The target is a DUF3081 domain-containing protein from Thalassotalea.

Target sequence: MKLNKHLLVFNHIISHGEHKDGKYWLENLSAWHDLDGYTCFLGYKDLVMTIYFHNRFNFDYQDKQTLEKFHRIIERYELDAHE

Starting nanobody, numbered sequentially along its chain: QVQLQESGGGLVQAGGSLRLSCAASERISSLKNIGWFRQGPGKEREFAAAIRLSSGSTYYADSVKGRFTISRDNDKNTVYLQMNSLKPDDTAVYYCAAIGPGGPNVVGFPELYDYWGQGTQVTVSS

Predicted starting complex, target first:
């Protein structure tokens, strides 16, 4: 799985979202990173995606349907004209 | 709008040294970080080194630790990459890139860098 879209969505949320409780929130997604910036996170409901260097990642979730919806949300996320 | 220009690339024998420069069109103290990425023949662009401009903290990919040193000169709006003990595997186009003041405070994710230079070729011969 390529992580280009995930990182672009991450950046969009950081740029346009509301900063609250250590996270950036936009629509039904959240984004944050660790103190040093080596690790990026995306949140959707109780799902957390952790993104490391070199296209490594991990998902933490309870319900497989939440993961399937998350994949669809990212795939269909509109990143048009905003810079 | 920040423009970045690399210089200092060239041909060098294995074991040799080069210093790359990245000149910015605006004050680098206003940027989140400046990093170096490289792309070897047939390979994907990969992170090499970065400097966080607020603190001066430096970050390196494992493949270059101990051989490469990133530094800055705020007065000259320039970031340097000193490359020592060069190997043929270091052969690549080296790109300077920056994250702007509104961007995330992360390092090493090329998708998150706003400004990119044109690249400078480094070729290491055996």
């Amino acid at each position: 799985m390529k992580l280009n879209k995930h990182l672009l969505v991450f950046n969009h949320i950081i740029s346009h979202g509301e900063h609250k409780d250590g996270k950036y929130w936009l629509e039904n997604l959240s984004a944050w990173h660790d103190l040093d910036g080596y690790t990026c996170f995306l949140g959707y409901k109780d799902l957390v995606m952790t993104i490391y260097f070199h296209n490594r990642f991990n998902f933490d979730y309870q319900d497989k349907q939440t993961l399937e919806k998350f994949h669809r949300i990212i795939e269909r996320y509109e990143l048009d004209a905003h810079e | 709008q920040v423009q970045l220009q690399e210089s200092g690339g060239g041909l060098v024998q294995a074991g040799g040294s080069l210093r790359l420069s990245c000149a910015a069109s605006e004050r680098i103290s206003s940027l989140k970080n400046i990093g170096w990425f490289r792309q070897g023949p047939g390979k994907e662009r990969e992170f090499a080194a970065a400097i966080r401009l607020s603190s001066g903290s430096t970050y390196y990919a494992d493949s270059v630790k101990g051989r490469f040193t990133i530094s800055r000169d705020n007065d000259k709006n320039t970031v340097y990459l000193q490359m020592n003990s060069l190997k043929p595997d270091d052969t690549a186009v080296y790109y300077c890139a920056a994250i702007g003041p509104g961007g995330p405070n992360v390092v090493g994710f090329p998708e998150l860098y706003d400004y990119w230079g044109q690249g400078t070729q480094v070729t290491v011969s055996s």

All structures and outcomes here are computed, so better and worse reflect predicted interface scores, not measured affinities.

What does G108P, in the binder's CDR3 loop, do to the starting design? It gives a better predicted binder, which becomes the incumbent. Gly108 only grazes the target's Phe53, whereas the proline ring rests against both Tyr38 and Phe53. Proline supplies a nonpolar surface suited to aromatic neighbours and also restricts the backbone, and either property could account for the gain.

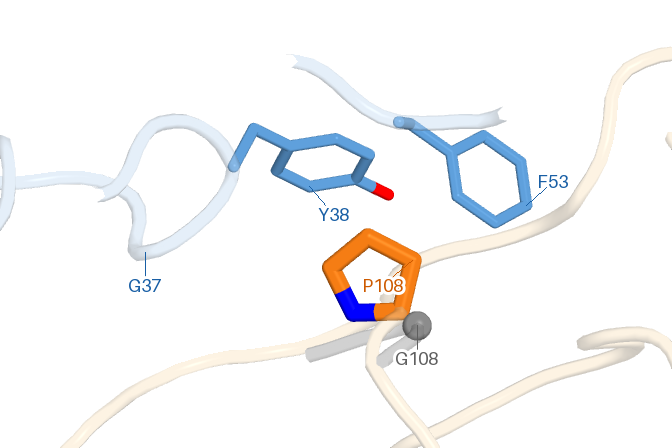
G108P is shown with target Gly37, Tyr38 and Phe53, with the old residue in gray, the new one in orange and the target's residues in blue. Only one of the repeated predictions is pictured each time, with dashes for its possible hydrogen bonds; only those that persist from model to model count as bonds in the text.

How does R52V, in CDR2, compare with the incumbent? It underperforms in silico by a wide margin and is dropped. The binder's Arg52 donates a hydrogen bond to the backbone of target Asp36. Valine is short, has no side-chain donor and makes no lasting contact with the target, so the missing bond is a likely cause.

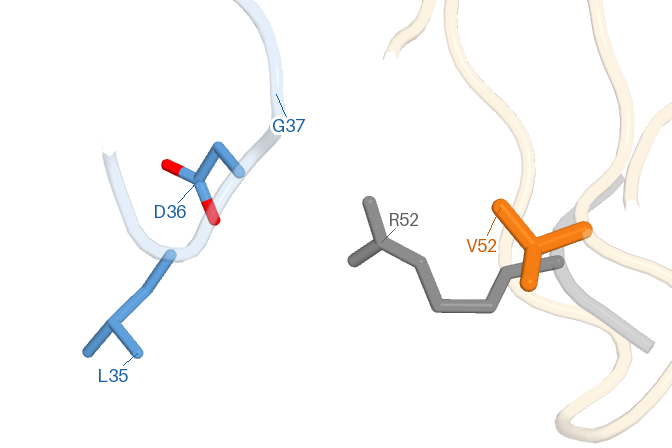
R52V is shown beside target Leu35, Asp36 and Gly37.

What about R52L at the same position? This variant is also far inferior by the score, and the binder keeps Arg52. Leucine is longer than valine but equally unable to hydrogen-bond to target Asp36 through its side chain. The variant cannot be placed reliably on the target, leaving no new contacts to interpret.

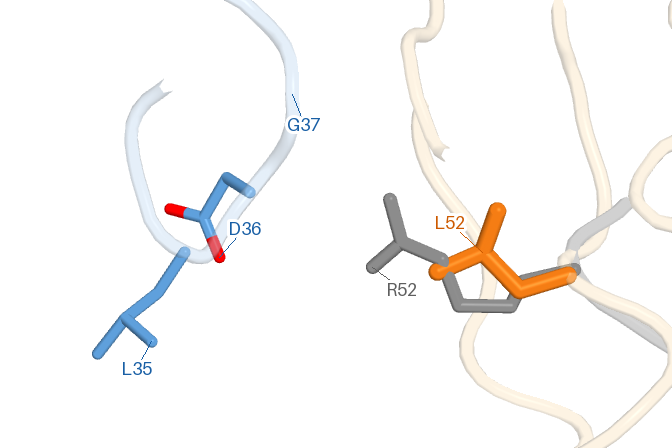
R52L is shown beside target Leu35, Asp36 and Gly37.

What follows from S55D, further along CDR2? The design is predicted to bind much worse, and the incumbent stands. The binder's Ser55 has no persistent target contact, and with aspartate the arrangement of the complex becomes uncertain. The substitution adds a negative charge, but the contacts do not explain the loss.

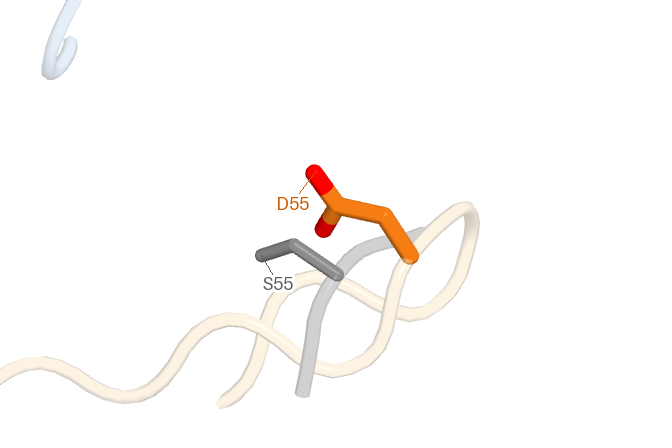
S55D is shown with no target residue near enough to draw.

How does L112A, in CDR3, fare? It makes a much poorer predicted binder and is set aside. The binder's Leu112 lies against Leu7, Phe10 and Asn11 on a target helix, while the alanine variant has no dependable docked position. A lone methyl group is probably too small to cover this largely nonpolar patch.

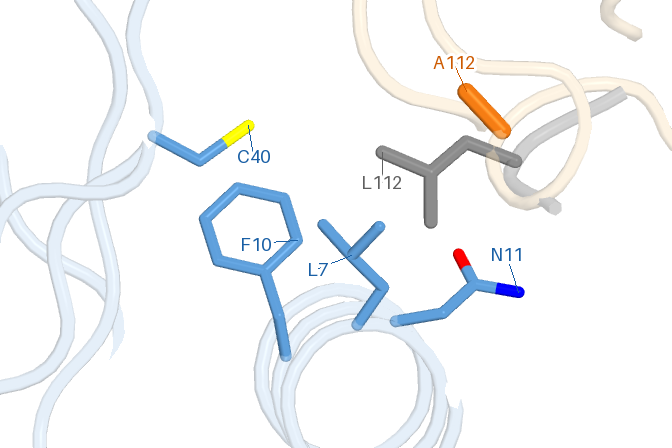
L112A is laid onto the earlier design's pose, with target Leu7, Phe10, Asn11 and Cys40.

Back in CDR2, what is the effect of S55G? The variant greatly underperforms the incumbent in silico, so serine stays. Neither serine nor glycine holds a steady contact with the target here. Since aspartate is also costly, the binder's Ser55 may help shape the loop that carries Arg52, although that is only an inference.

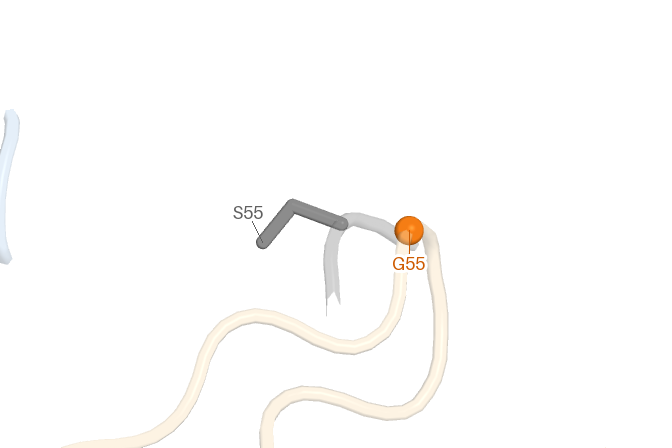
S55G is shown with no target residue within drawing range.

Where does V107S, in CDR3, leave the design? It is far inferior by the score and is not carried forward. The binder's Val107 forms a backbone-to-backbone hydrogen bond with target Gly37 and leans its side chain on Tyr38. Serine could in principle keep that bond, yet the variant's placement is unreliable. This suggests that valine's nonpolar, branched side chain helps hold the segment in position.

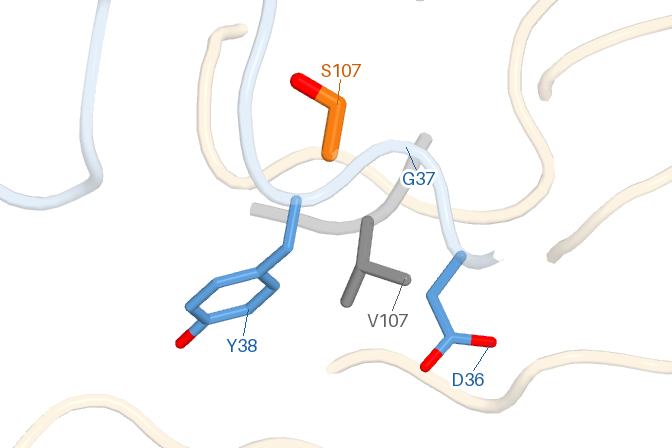
V107S is shown with target Asp36, Gly37 and Tyr38.

What happens with P104V, earlier in the same loop? The variant is predicted to bind worse, and proline is retained. Both side chains contact target Phe10 and Ile14, but with valine the binder's framework residue Phe47 loses its contact with target Phe53. Removing the proline ring may alter the loop and, with it, how the binder sits.

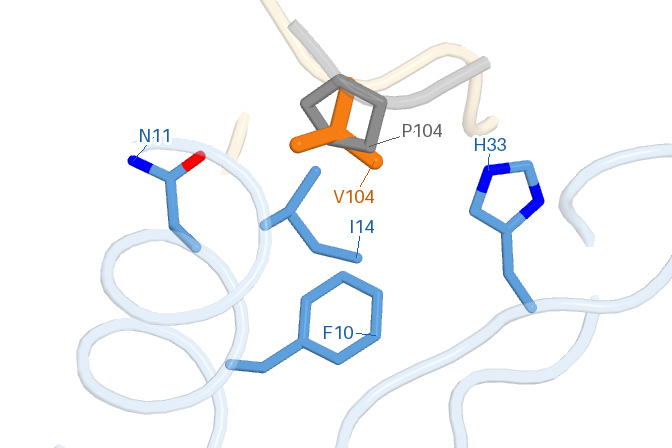
P104V is shown with target Phe10, Asn11, Ile14 and His33.

How does the design respond to G102K, also in CDR3? It outperforms the incumbent in silico, and Lys102 is carried forward alongside Pro108. Glycine just brushes target Ile14, and lysine makes only glancing contact with Ile14 and Ser15. Such light contacts do not explain the gain, which might instead come from the added charge or a less flexible backbone.

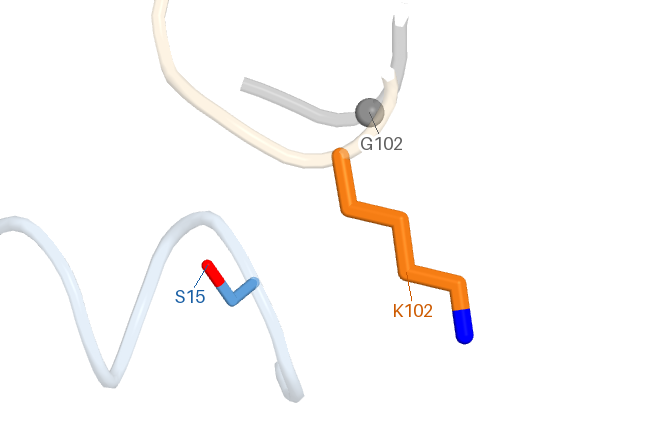
G102K is shown near target Ser15.

With Lys102 in the binder, what does P108G do? Restoring glycine yields a much poorer predicted binder, so proline remains. The ring's packing against target Tyr38 and Phe53 shrinks to a faint touch on Phe53. This mirrors the first step: proline is favored with or without the lysine.

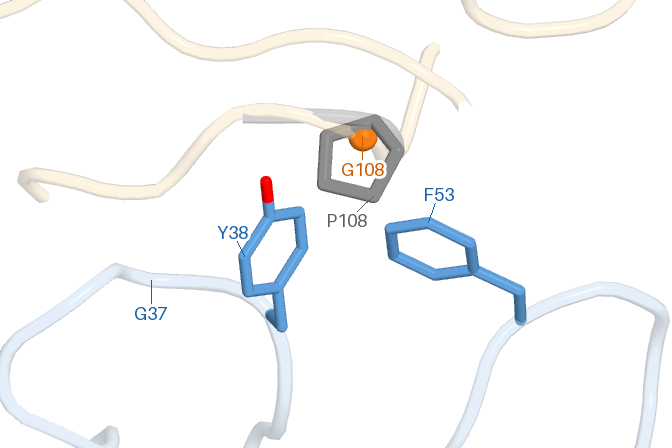
P108G is shown with target Gly37, Tyr38 and Phe53.

And how does R52L fare on this incumbent? It is again predicted to bind far worse and is discarded. The hydrogen bond to the backbone of target Asp36 disappears, and leucine finds no stable contact in exchange. Together with the valine result, this points to a need for arginine's reach and polar tip.

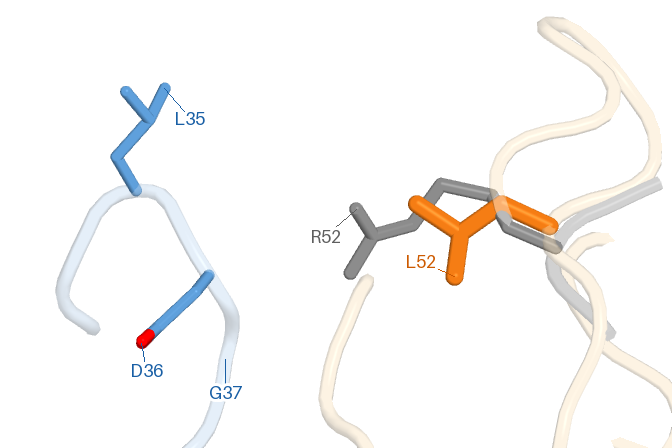
R52L is shown in the Lys102 design, beside target Leu35, Asp36 and Gly37.

What does P104V give in the Lys102 background? The variant is inferior by the score, leaving the incumbent in place. Valine keeps proline's contacts with target Phe10 and Ile14 and even adds Asn11. Touching more of the target is therefore no guarantee of improvement, and proline's backbone constraint is a plausible reason it is preferred in both backgrounds.

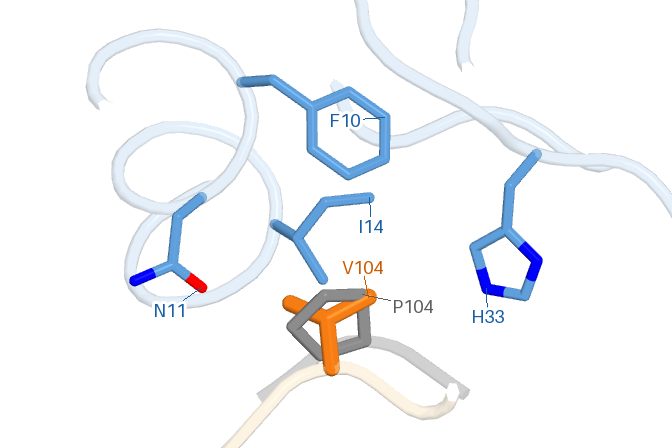
P104V is shown in the Lys102 design, with target Phe10, Asn11, Ile14 and His33.

What comes of F109V, in CDR3? It underperforms heavily in silico and is rejected. The binder's Phe109 touches target Leu7, Tyr38, Cys40, Tyr52 and Phe53, bridging a helix, a loop and strands. With valine, no trustworthy binding arrangement emerges. The smaller side chain presumably cannot span this hydrophobic site as the aromatic ring does.

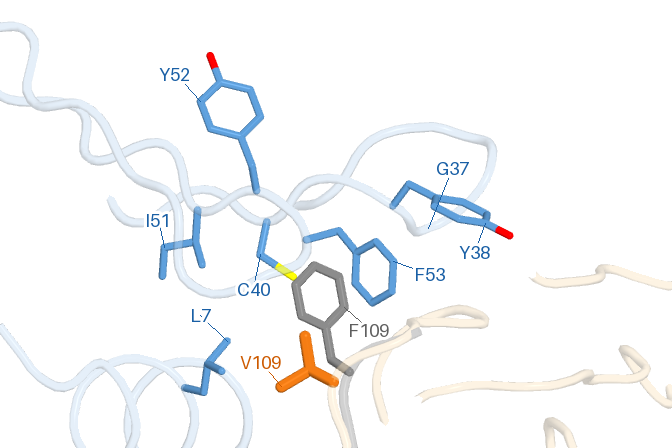
F109V is laid onto the earlier design's pose, with target Leu7, Gly37, Tyr38, Cys40, Ile51, Tyr52 and Phe53.

How does P108R, one position earlier, compare? It is a far poorer predicted binder, and the incumbent is unchanged. Proline sits against target Tyr38 and Phe53, whereas the arginine variant cannot be positioned with confidence. Both tiny glycine and long, charged arginine trail proline, which suggests that a compact, rigid, nonpolar residue suits this spot.

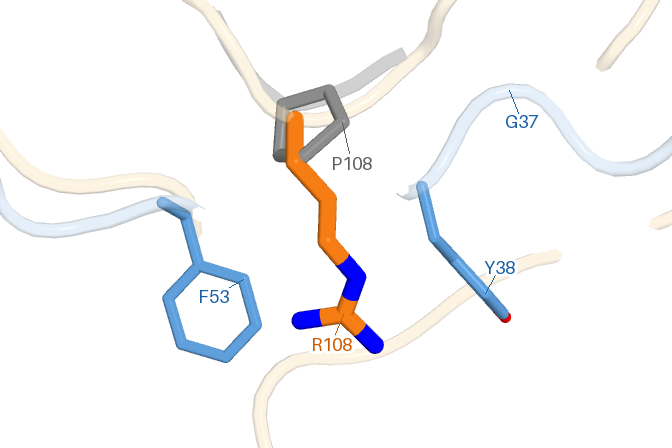
P108R is shown with target Gly37, Tyr38 and Phe53.

What is the result of L112V, in CDR3? It is far superior by the score and becomes the incumbent. Valine retains leucine's contacts with target Phe10 and Asn11 but gives up Leu7. Elsewhere, the binder's Val106 gains packing against target Phe10 and Cys40, and its Glu111 gains a hydrogen bond to target Asn4. Valine may be small enough to let the loop settle closer while keeping nonpolar bulk that alanine lacks.

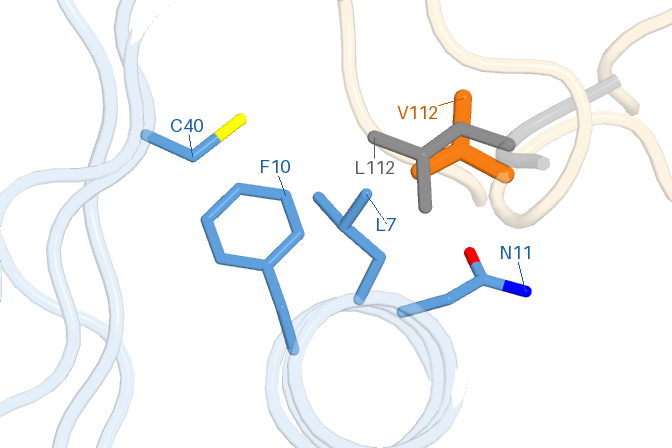
L112V is shown with target Leu7, Phe10, Asn11 and Cys40.

What does L53W do in CDR2? The design is predicted to bind worse, so the binder keeps Leu53. Neither leucine nor tryptophan engages the target consistently. The larger ring adds no steady interface, and the contacts leave the decline unexplained.

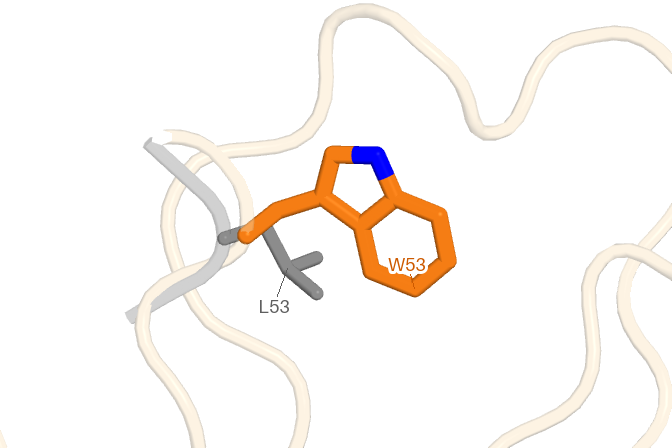
L53W is shown with no target residue close enough to draw.

The best design overall is G102K/G108P/L112V, which is predicted to bind far better than the starting nanobody and has a confidently modelled interface.

Final sequence: QVQLQESGGGLVQAGGSLRLSCAASERISSLKNIGWFRQGPGKEREFAAAIRLSSGSTYYADSVKGRFTISRDNDKNTVYLQMNSLKPDDTAVYYCAAIGPKGPNVVPFPEVYDYWGQGTQVTVSS

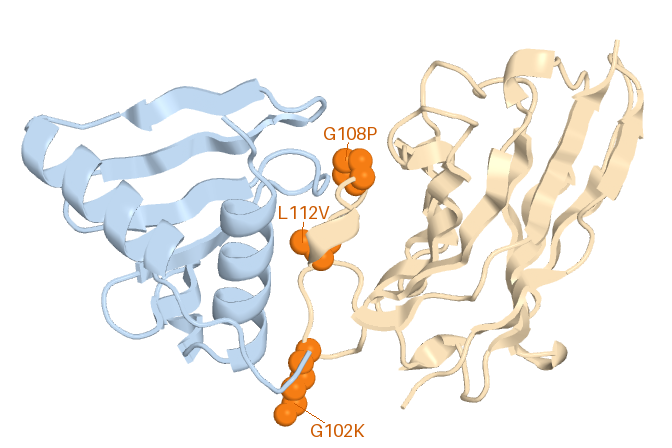
The whole final complex is shown with the target in pale blue, the binder in pale orange and the G102K/G108P/L112V side chains as orange spheres.

Against this target, the predictions favor a binder whose CDR3 presents a well-shaped, mostly nonpolar surface. That means an aromatic Phe109 for the site around target Leu7, Tyr38 and Phe53, with a rigid Pro108 beside it and a nonpolar Val107 whose backbone pairs with target Gly37. Along the target helix, they favor proline at binder position 104 and a medium-sized branched residue at 112, where valine outranks leucine and alanine falls far behind. Lysine is preferred to glycine at 102, for unclear reasons.

Among polar contacts, they favor keeping the binder's Arg52 bonded to the backbone of target Asp36. The final model also has binder Glu111 and Asp114 hydrogen-bonded to target Asn4 and Asn11, respectively, and packing from binder Phe47, Tyr59 and Val106, though no step tests these positions. In the binder, the predictions argue against aliphatic replacements for Arg52, shrinking Phe109, making Val107 polar or removing the prolines at 104 and 108. They also favor leaving Leu53 and Ser55 alone, even though neither has a steady contact with the target.